User: How can a binder grip a site that mixes acidic side chains, loop backbone and hydrophobic patches? The target is a DUF3293 domain-containing protein from Deinococcus, and the binder is a nanobody, each numbered sequentially along its chain.

Target: MTRRGPGPGPAPHRDPRHGDPLHGDPLRHAFLTTRYGTAAEPAWLSGRPGPGPGWAAGRWGIVTAWNPAGQQADSSSNAARQAELERRLRSLGRPFFPGHNGEGEWQEPTFIVRGLGPAELAGLGGDFGQAAVLHGSGTRAALLWLDGSQVTGAERRWLVSEPPQPA

Starting nanobody: EVQLVESGGGLVQTGDSLRLSCAASGSTFDFYYMAWFRQAPGKQRELVARVNIFGSPLYADFAKVRFTISRDTAKQTVYLQMSSLRPEDTAVYYCAVRYGGETYWGQGTQVTVSS

The two are predicted to dock like this:
């Protein structure tokens, strides 16, 4: 599966090196290094293949309505947007379940959704002001960068159940 | 190496206000999350508030009304404005940042609120 933006590797990024904790865009770094999934079946993005979580069978997406890019939000506004996202997902009729990005006191709630294509997921993320969404098929994942509902770049990784080691 | 230096702690009276600051050094990039935690004697460390790079805060319930977290990205600094302080706010307050799946902690600054 090939990206549409710049060639394989980092897309809309000021520093061509990525994964280095001392370089690059802190937003991009956060998305590439956070824990995805659920407490029972956590997962991380990796440059190398490996076993993935059970929830990542078939097509899947991870989306949240928390903390839209470029806007300040308090906790009640985040909760209201997350409830609206849940209503949208119910109306779509696709299976979904709650998850979290991050760990402990750093986590944010998400929904893991099955059966959405990348354009559908990007549209959903854009409707809720998200800077990026994570889409995948099995253990093949793409971090899709958004401007509104438009995908402006993609970074492909493997979704794996074991935390990646530093390079 | 990333280092965090807290300041602004001290001894104050019930009802006073206090502003904590924490500056990050050893890095020229911004952190996605910055946060304040506290640990009272005999208790576990607990989140007071966190703020992401867009300025979106999350507060613990005890902090929602009386405390305000903010950040100045240009100075790589996070602040905690504490108002209407009470003796139960007495604790060591720790600055924290999240980067690369790791949490970096400051040394802590003591806040003591007398009756």

Reply: It has to cover the greasy surfaces while giving buried polar groups hydrogen-bond partners. All structures and binding outcomes here come from computation, not experiment.

User: The first round mutates the binder's R to Q at position 50. What happens?

Reply: R50, in CDR2, hydrogen-bonds to the backbone of target E105, W106 and Q107 and lies against W106. Predicted affinity decreases sharply. The variant has no reliable pose, perhaps because glutamine lacks arginine's reach and array of donors.

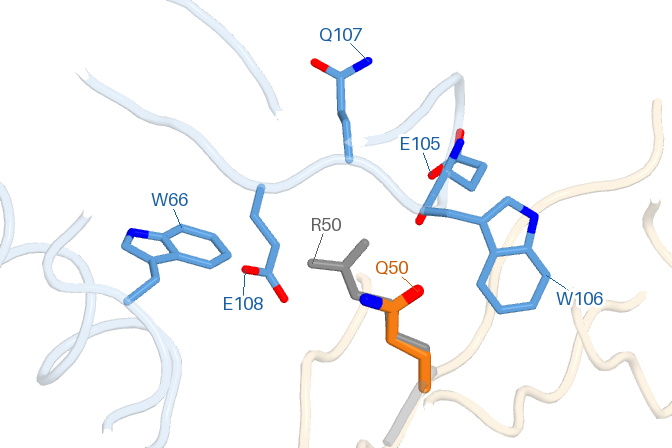
R to Q at position 50, overlaid on the earlier pose, with the old side chain gray, the new one orange and target W66 and E105 to E108 blue. In every panel, a dashed line is a polar contact in that particular model; the text counts only contacts that most of the models share.

User: And Y to T at position 33?

Reply: This CDR1 tyrosine touches target W106 and E108, hydrogen-bonding to the latter. The modelled interaction gets weaker. Placement becomes uncertain, and threonine is probably too short for either job.

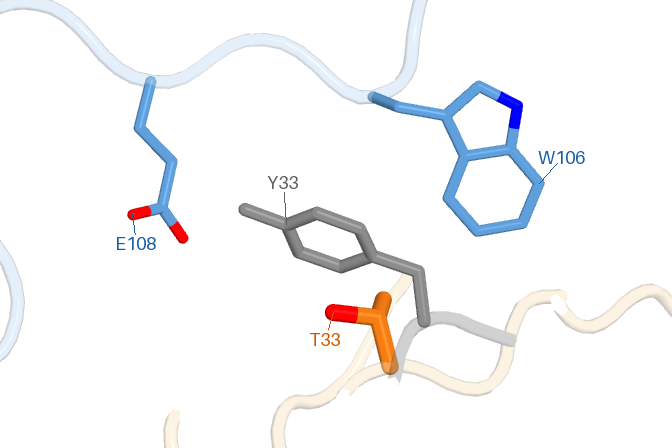
Y to T at position 33, beside target W106 and E108.

User: What about F to I at position 54?

Reply: F54, in CDR2, rests on target L27 and A69. The variant is predicted to bind more tightly and becomes the parent sequence, the base for further mutations. Isoleucine only grazes target N67, P68 and A69. Binder L58 gains contact with target W66, which may outweigh binder S56 losing its bond to target A73.

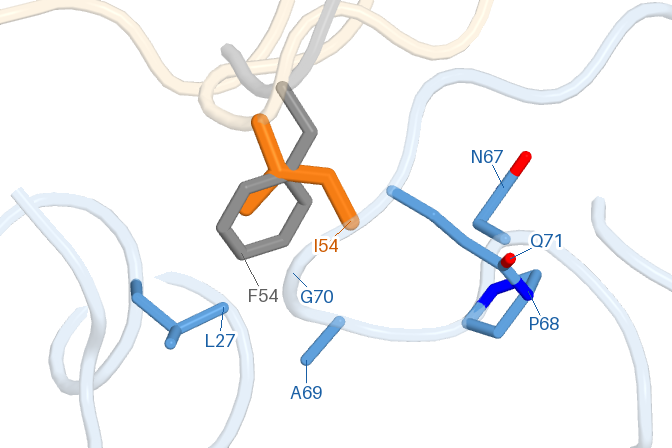
F to I at position 54, with target L27 and N67 to Q71.

User: Next, P to T at position 57?

Reply: The CDR2 proline sits against target A73. Predicted affinity increases, and the mutation is kept. T57 forms a backbone-to-backbone hydrogen bond with A73, plausibly using the amide hydrogen that proline lacks. Binder N52 and S56 gain bonds to target N67, and S56 also to target N78.

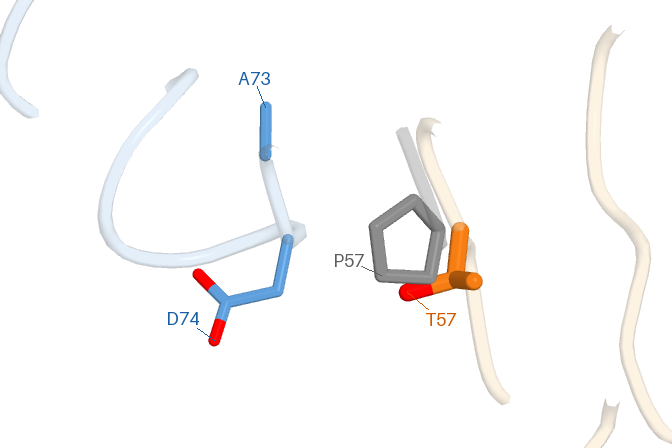
P to T at position 57, near target A73 and D74.

User: How does S to N at position 56 fare?

Reply: S56 hydrogen-bonds to target N67, N78 and the backbone of A73. The calculation disfavors the mutation. Asparagine bonds to the backbone of N67 instead, while binder N52 and I54 lose their hold on that residue, suggesting that the larger side chain disturbs a close-fitting network.

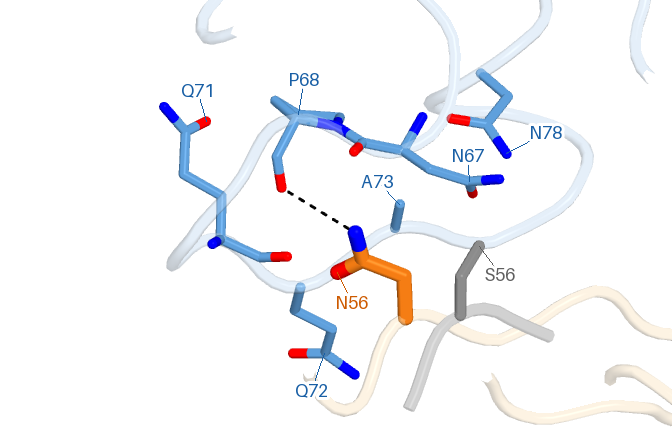
S to N at position 56, among target N67, A73 and N78.

User: What does Y to N at position 33 do?

Reply: In the parent sequence, Y33 leans on target W106 and bonds to its backbone and to target E108. The variant is predicted to bind much more weakly. Asparagine still touches W106, but those bonds vanish and the binder shifts. As with threonine, a short polar group seems unable to replace the phenol ring.

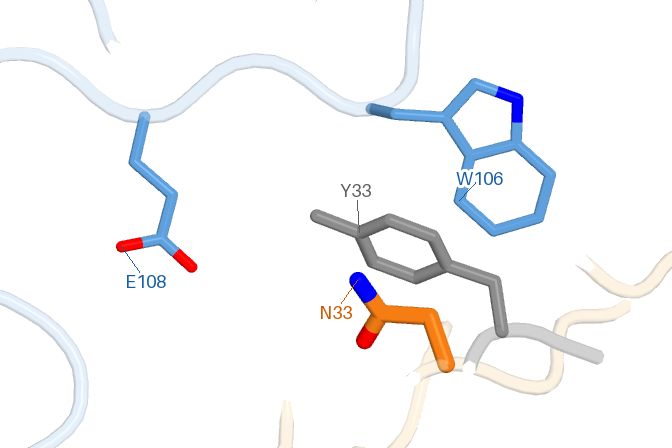
Y to N at position 33, with target W106 and E108.

User: And D to G at position 30?

Reply: D30, in CDR1, contacts target P26. The modelled interaction gets stronger, so glycine joins the parent sequence. It hardly meets P26, but binder F29 now reaches target D25 and H29, and binder Y33 settles against target E108, though some contacts with target N67 and W106 go. Flexibility may help, as may removing a negative charge near D25.

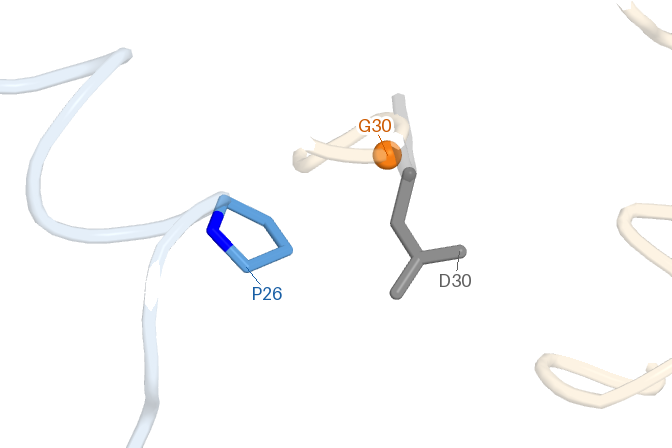
D to G at position 30, beside target P26.

User: What comes of G to Q at position 55?

Reply: This CDR2 glycine just brushes target Q72. Predicted affinity decreases greatly. Glutamine skims target Q71 in an altered pose, and binder I54 and S56 lose bonds to target Q72 and A73, respectively. The turn may need glycine's backbone freedom.

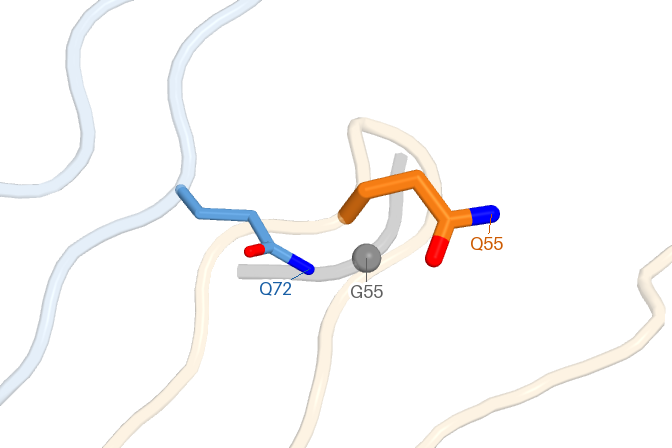
G to Q at position 55, near target Q72.

User: How about F to L at position 29?

Reply: F29 lies against target D25 and H29. Leucine is strongly disfavored by the calculation. It finds no lasting contact and the binder moves, so the broad ring probably braces this edge.

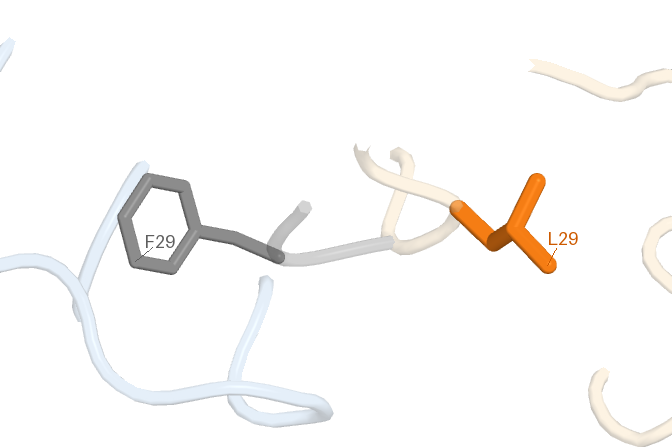
F to L at position 29, with the old binder overlaid on the new pose and no target residue near enough to draw.

User: What if a round tries I to F at position 54?

Reply: I54 now touches target A69 and Q71, and its backbone bonds to target Q72. The reversal is predicted to bind more tightly and is carried forward. Phenylalanine covers target A69 and G70, and binder S56 gains a bond to the backbone of Q71. The intervening mutations at 57 and 30 may have changed which side chain fits.

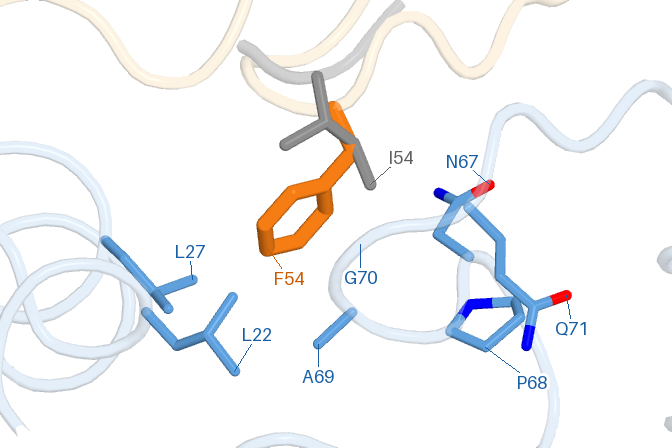
I to F at position 54, with target L22, L27 and N67 to Q71.

User: And T to A at position 57?

Reply: T57 pairs its backbone with that of target A73. The modelled interaction gets weaker. Alanine keeps no steady contact despite having an amide hydrogen, so threonine's side chain may help position the backbone.

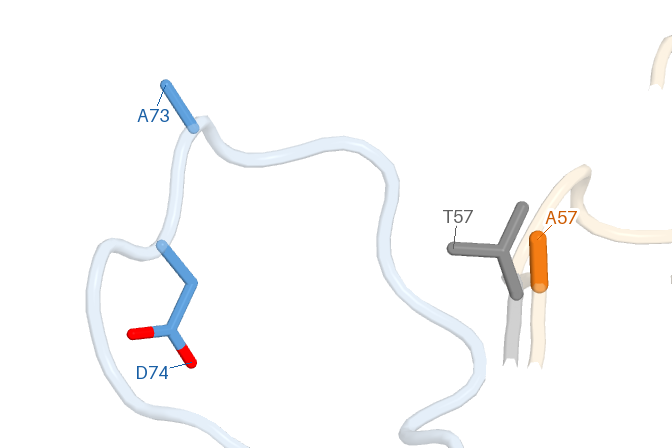
T to A at position 57, beside target A73 and D74.

User: What about G to F at position 101?

Reply: G101, in CDR3, lightly touches target T33. Predicted affinity is essentially unchanged, and the parent sequence stays. The ring reaches target T33, W44 and P164, and the contacts do not explain why this brings no gain.

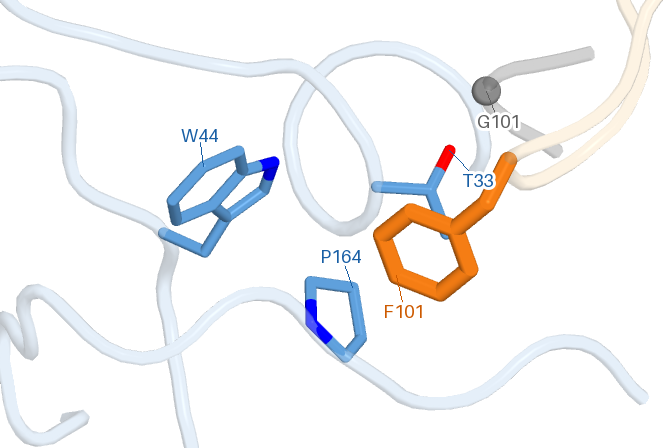
G to F at position 101, among target T33, W44 and P164.

User: How does Y to R at position 32 turn out?

Reply: Y32, in CDR1, covers target L27 and A30 on a helix. The modelled interaction gets far weaker. No dependable pose emerges, likely because a charged side chain suits this hydrophobic patch poorly.

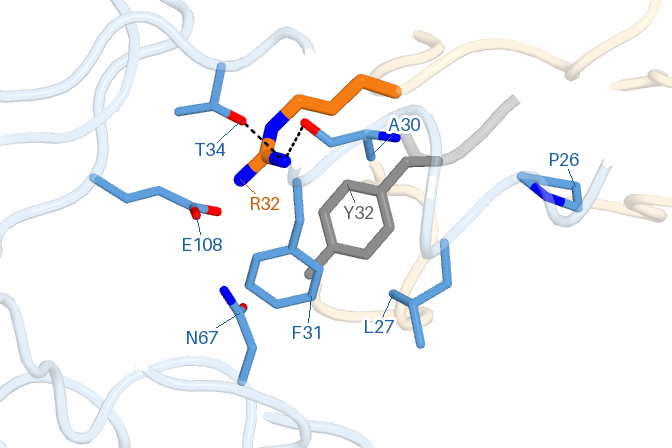
Y to R at position 32, with target residues including L27, A30 and F31.

User: And T to S at position 57?

Reply: Threonine again starts with its backbone bond to target A73. The calculation rates the two about equally, so T57 stays. Serine preserves the bond. Set beside proline and alanine, this suggests that a small hydroxyl-bearing residue helps and the methyl group is dispensable.

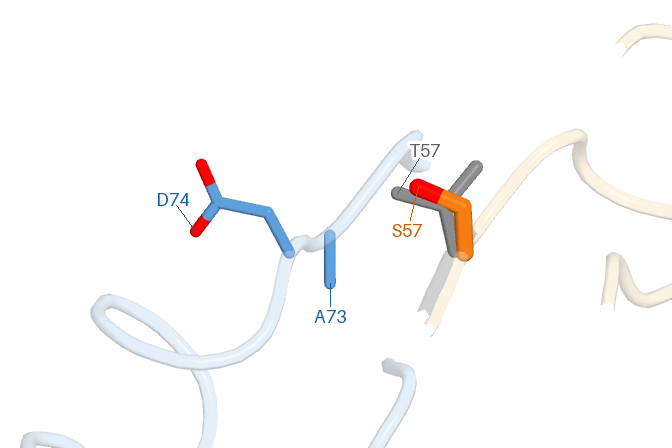
T to S at position 57, near target A73 and D74.

User: What happens with N to Q at position 52?

Reply: N52, in CDR2, now makes only glancing contact with target N67. Predicted affinity decreases steeply. Glutamine presses on N67, the pose changes, and binder F54 and S56 lose contacts with target G70 and Q71. Despite new hydrogen bonds elsewhere, the extra length appears to displace the loop.

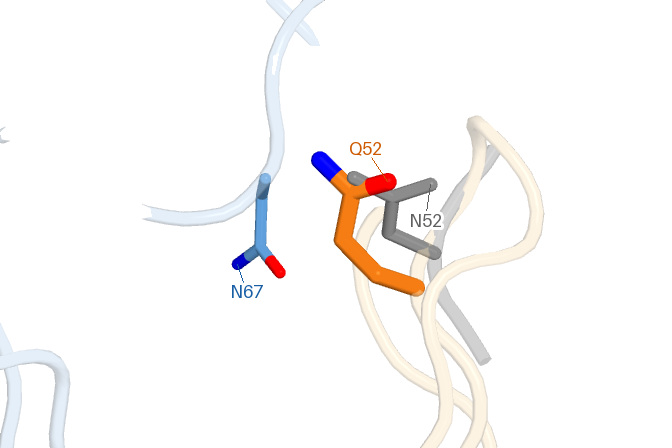
N to Q at position 52, beside target N67.

User: How about F to Y at position 31?

Reply: F31, in CDR1, scarcely reaches target P26. The variant is predicted to bind more weakly. Tyrosine is just as marginal there, but binder F29 loses target H29, hinting at an indirect effect on loop shape.

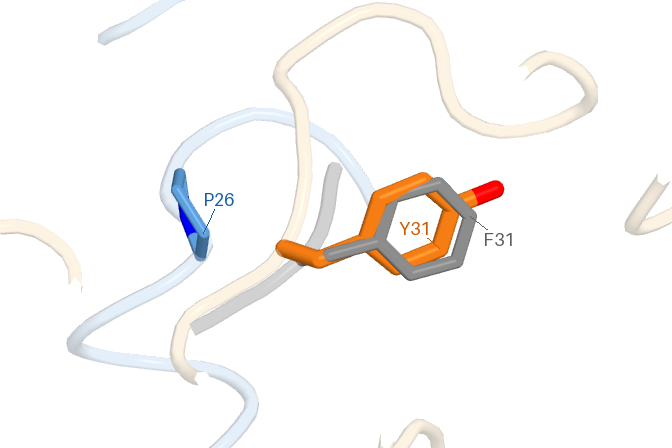
F to Y at position 31, near target P26.

User: And T to I at position 103?

Reply: T103, in CDR3, nestles against target W106 and hydrogen-bonds to it. The calculation heavily disfavors this mutation. Isoleucine keeps the packing without the bond, the binder shifts, and its Y33 loses a bond to target N67. The hydroxyl probably helps fix the binder's orientation around the tryptophan.

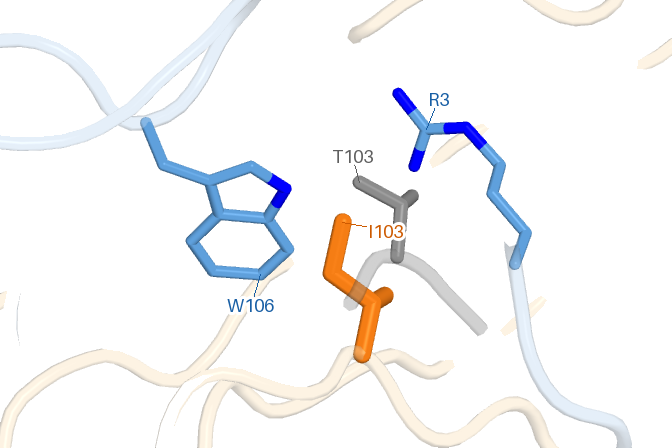
T to I at position 103, with target R3 and W106.

User: Which design comes out best, and what does this target want?

Reply: The best predicted design is: EVQLVESGGGLVQTGDSLRLSCAASGSTFGFYYMAWFRQAPGKQRELVARVNIFGSTLYADFAKVRFTISRDTAKQTVYLQMSSLRPEDTAVYYCAVRYGGETYWGQGTQVTVSS

It carries D to G at position 30 and P to T at position 57, with F54 restored. It is predicted to bind far more tightly than the starting nanobody, through a confidently modelled interface.

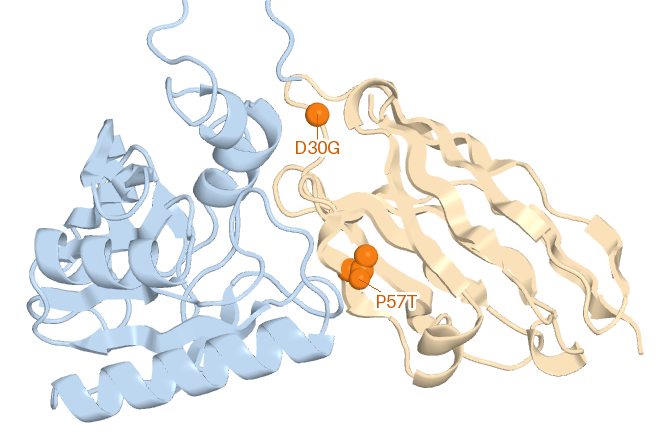
The whole final complex, with the target pale blue, the binder pale orange and side chains that differ from the start as orange spheres.

The predictions favor surrounding target W106 with both packing and hydrogen bonds: tyrosine at binder position 33, arginine at 50 and threonine at 103. Binder A35, F37, A96 and R98 complete the enclosure, with R98 forming a salt bridge to target E103, though these positions are untested.

Against the target helix, they favor aromatic rings at binder positions 29 and 32, supported by glycine at 30 and phenylalanine at 31. Along the target loop from N67 to A73, they favor a compact CDR2, with N52, G55, S56 and threonine or serine at 57. The preferred hydrophobic residue at 54 appears to depend on its surroundings.

They disfavor shortening binder residues 33 or 50, putting arginine at 32, losing the ring at 29 or the hydroxyl at 103, and enlarging 52, 55 or 56, even where the original residue hardly meets the target.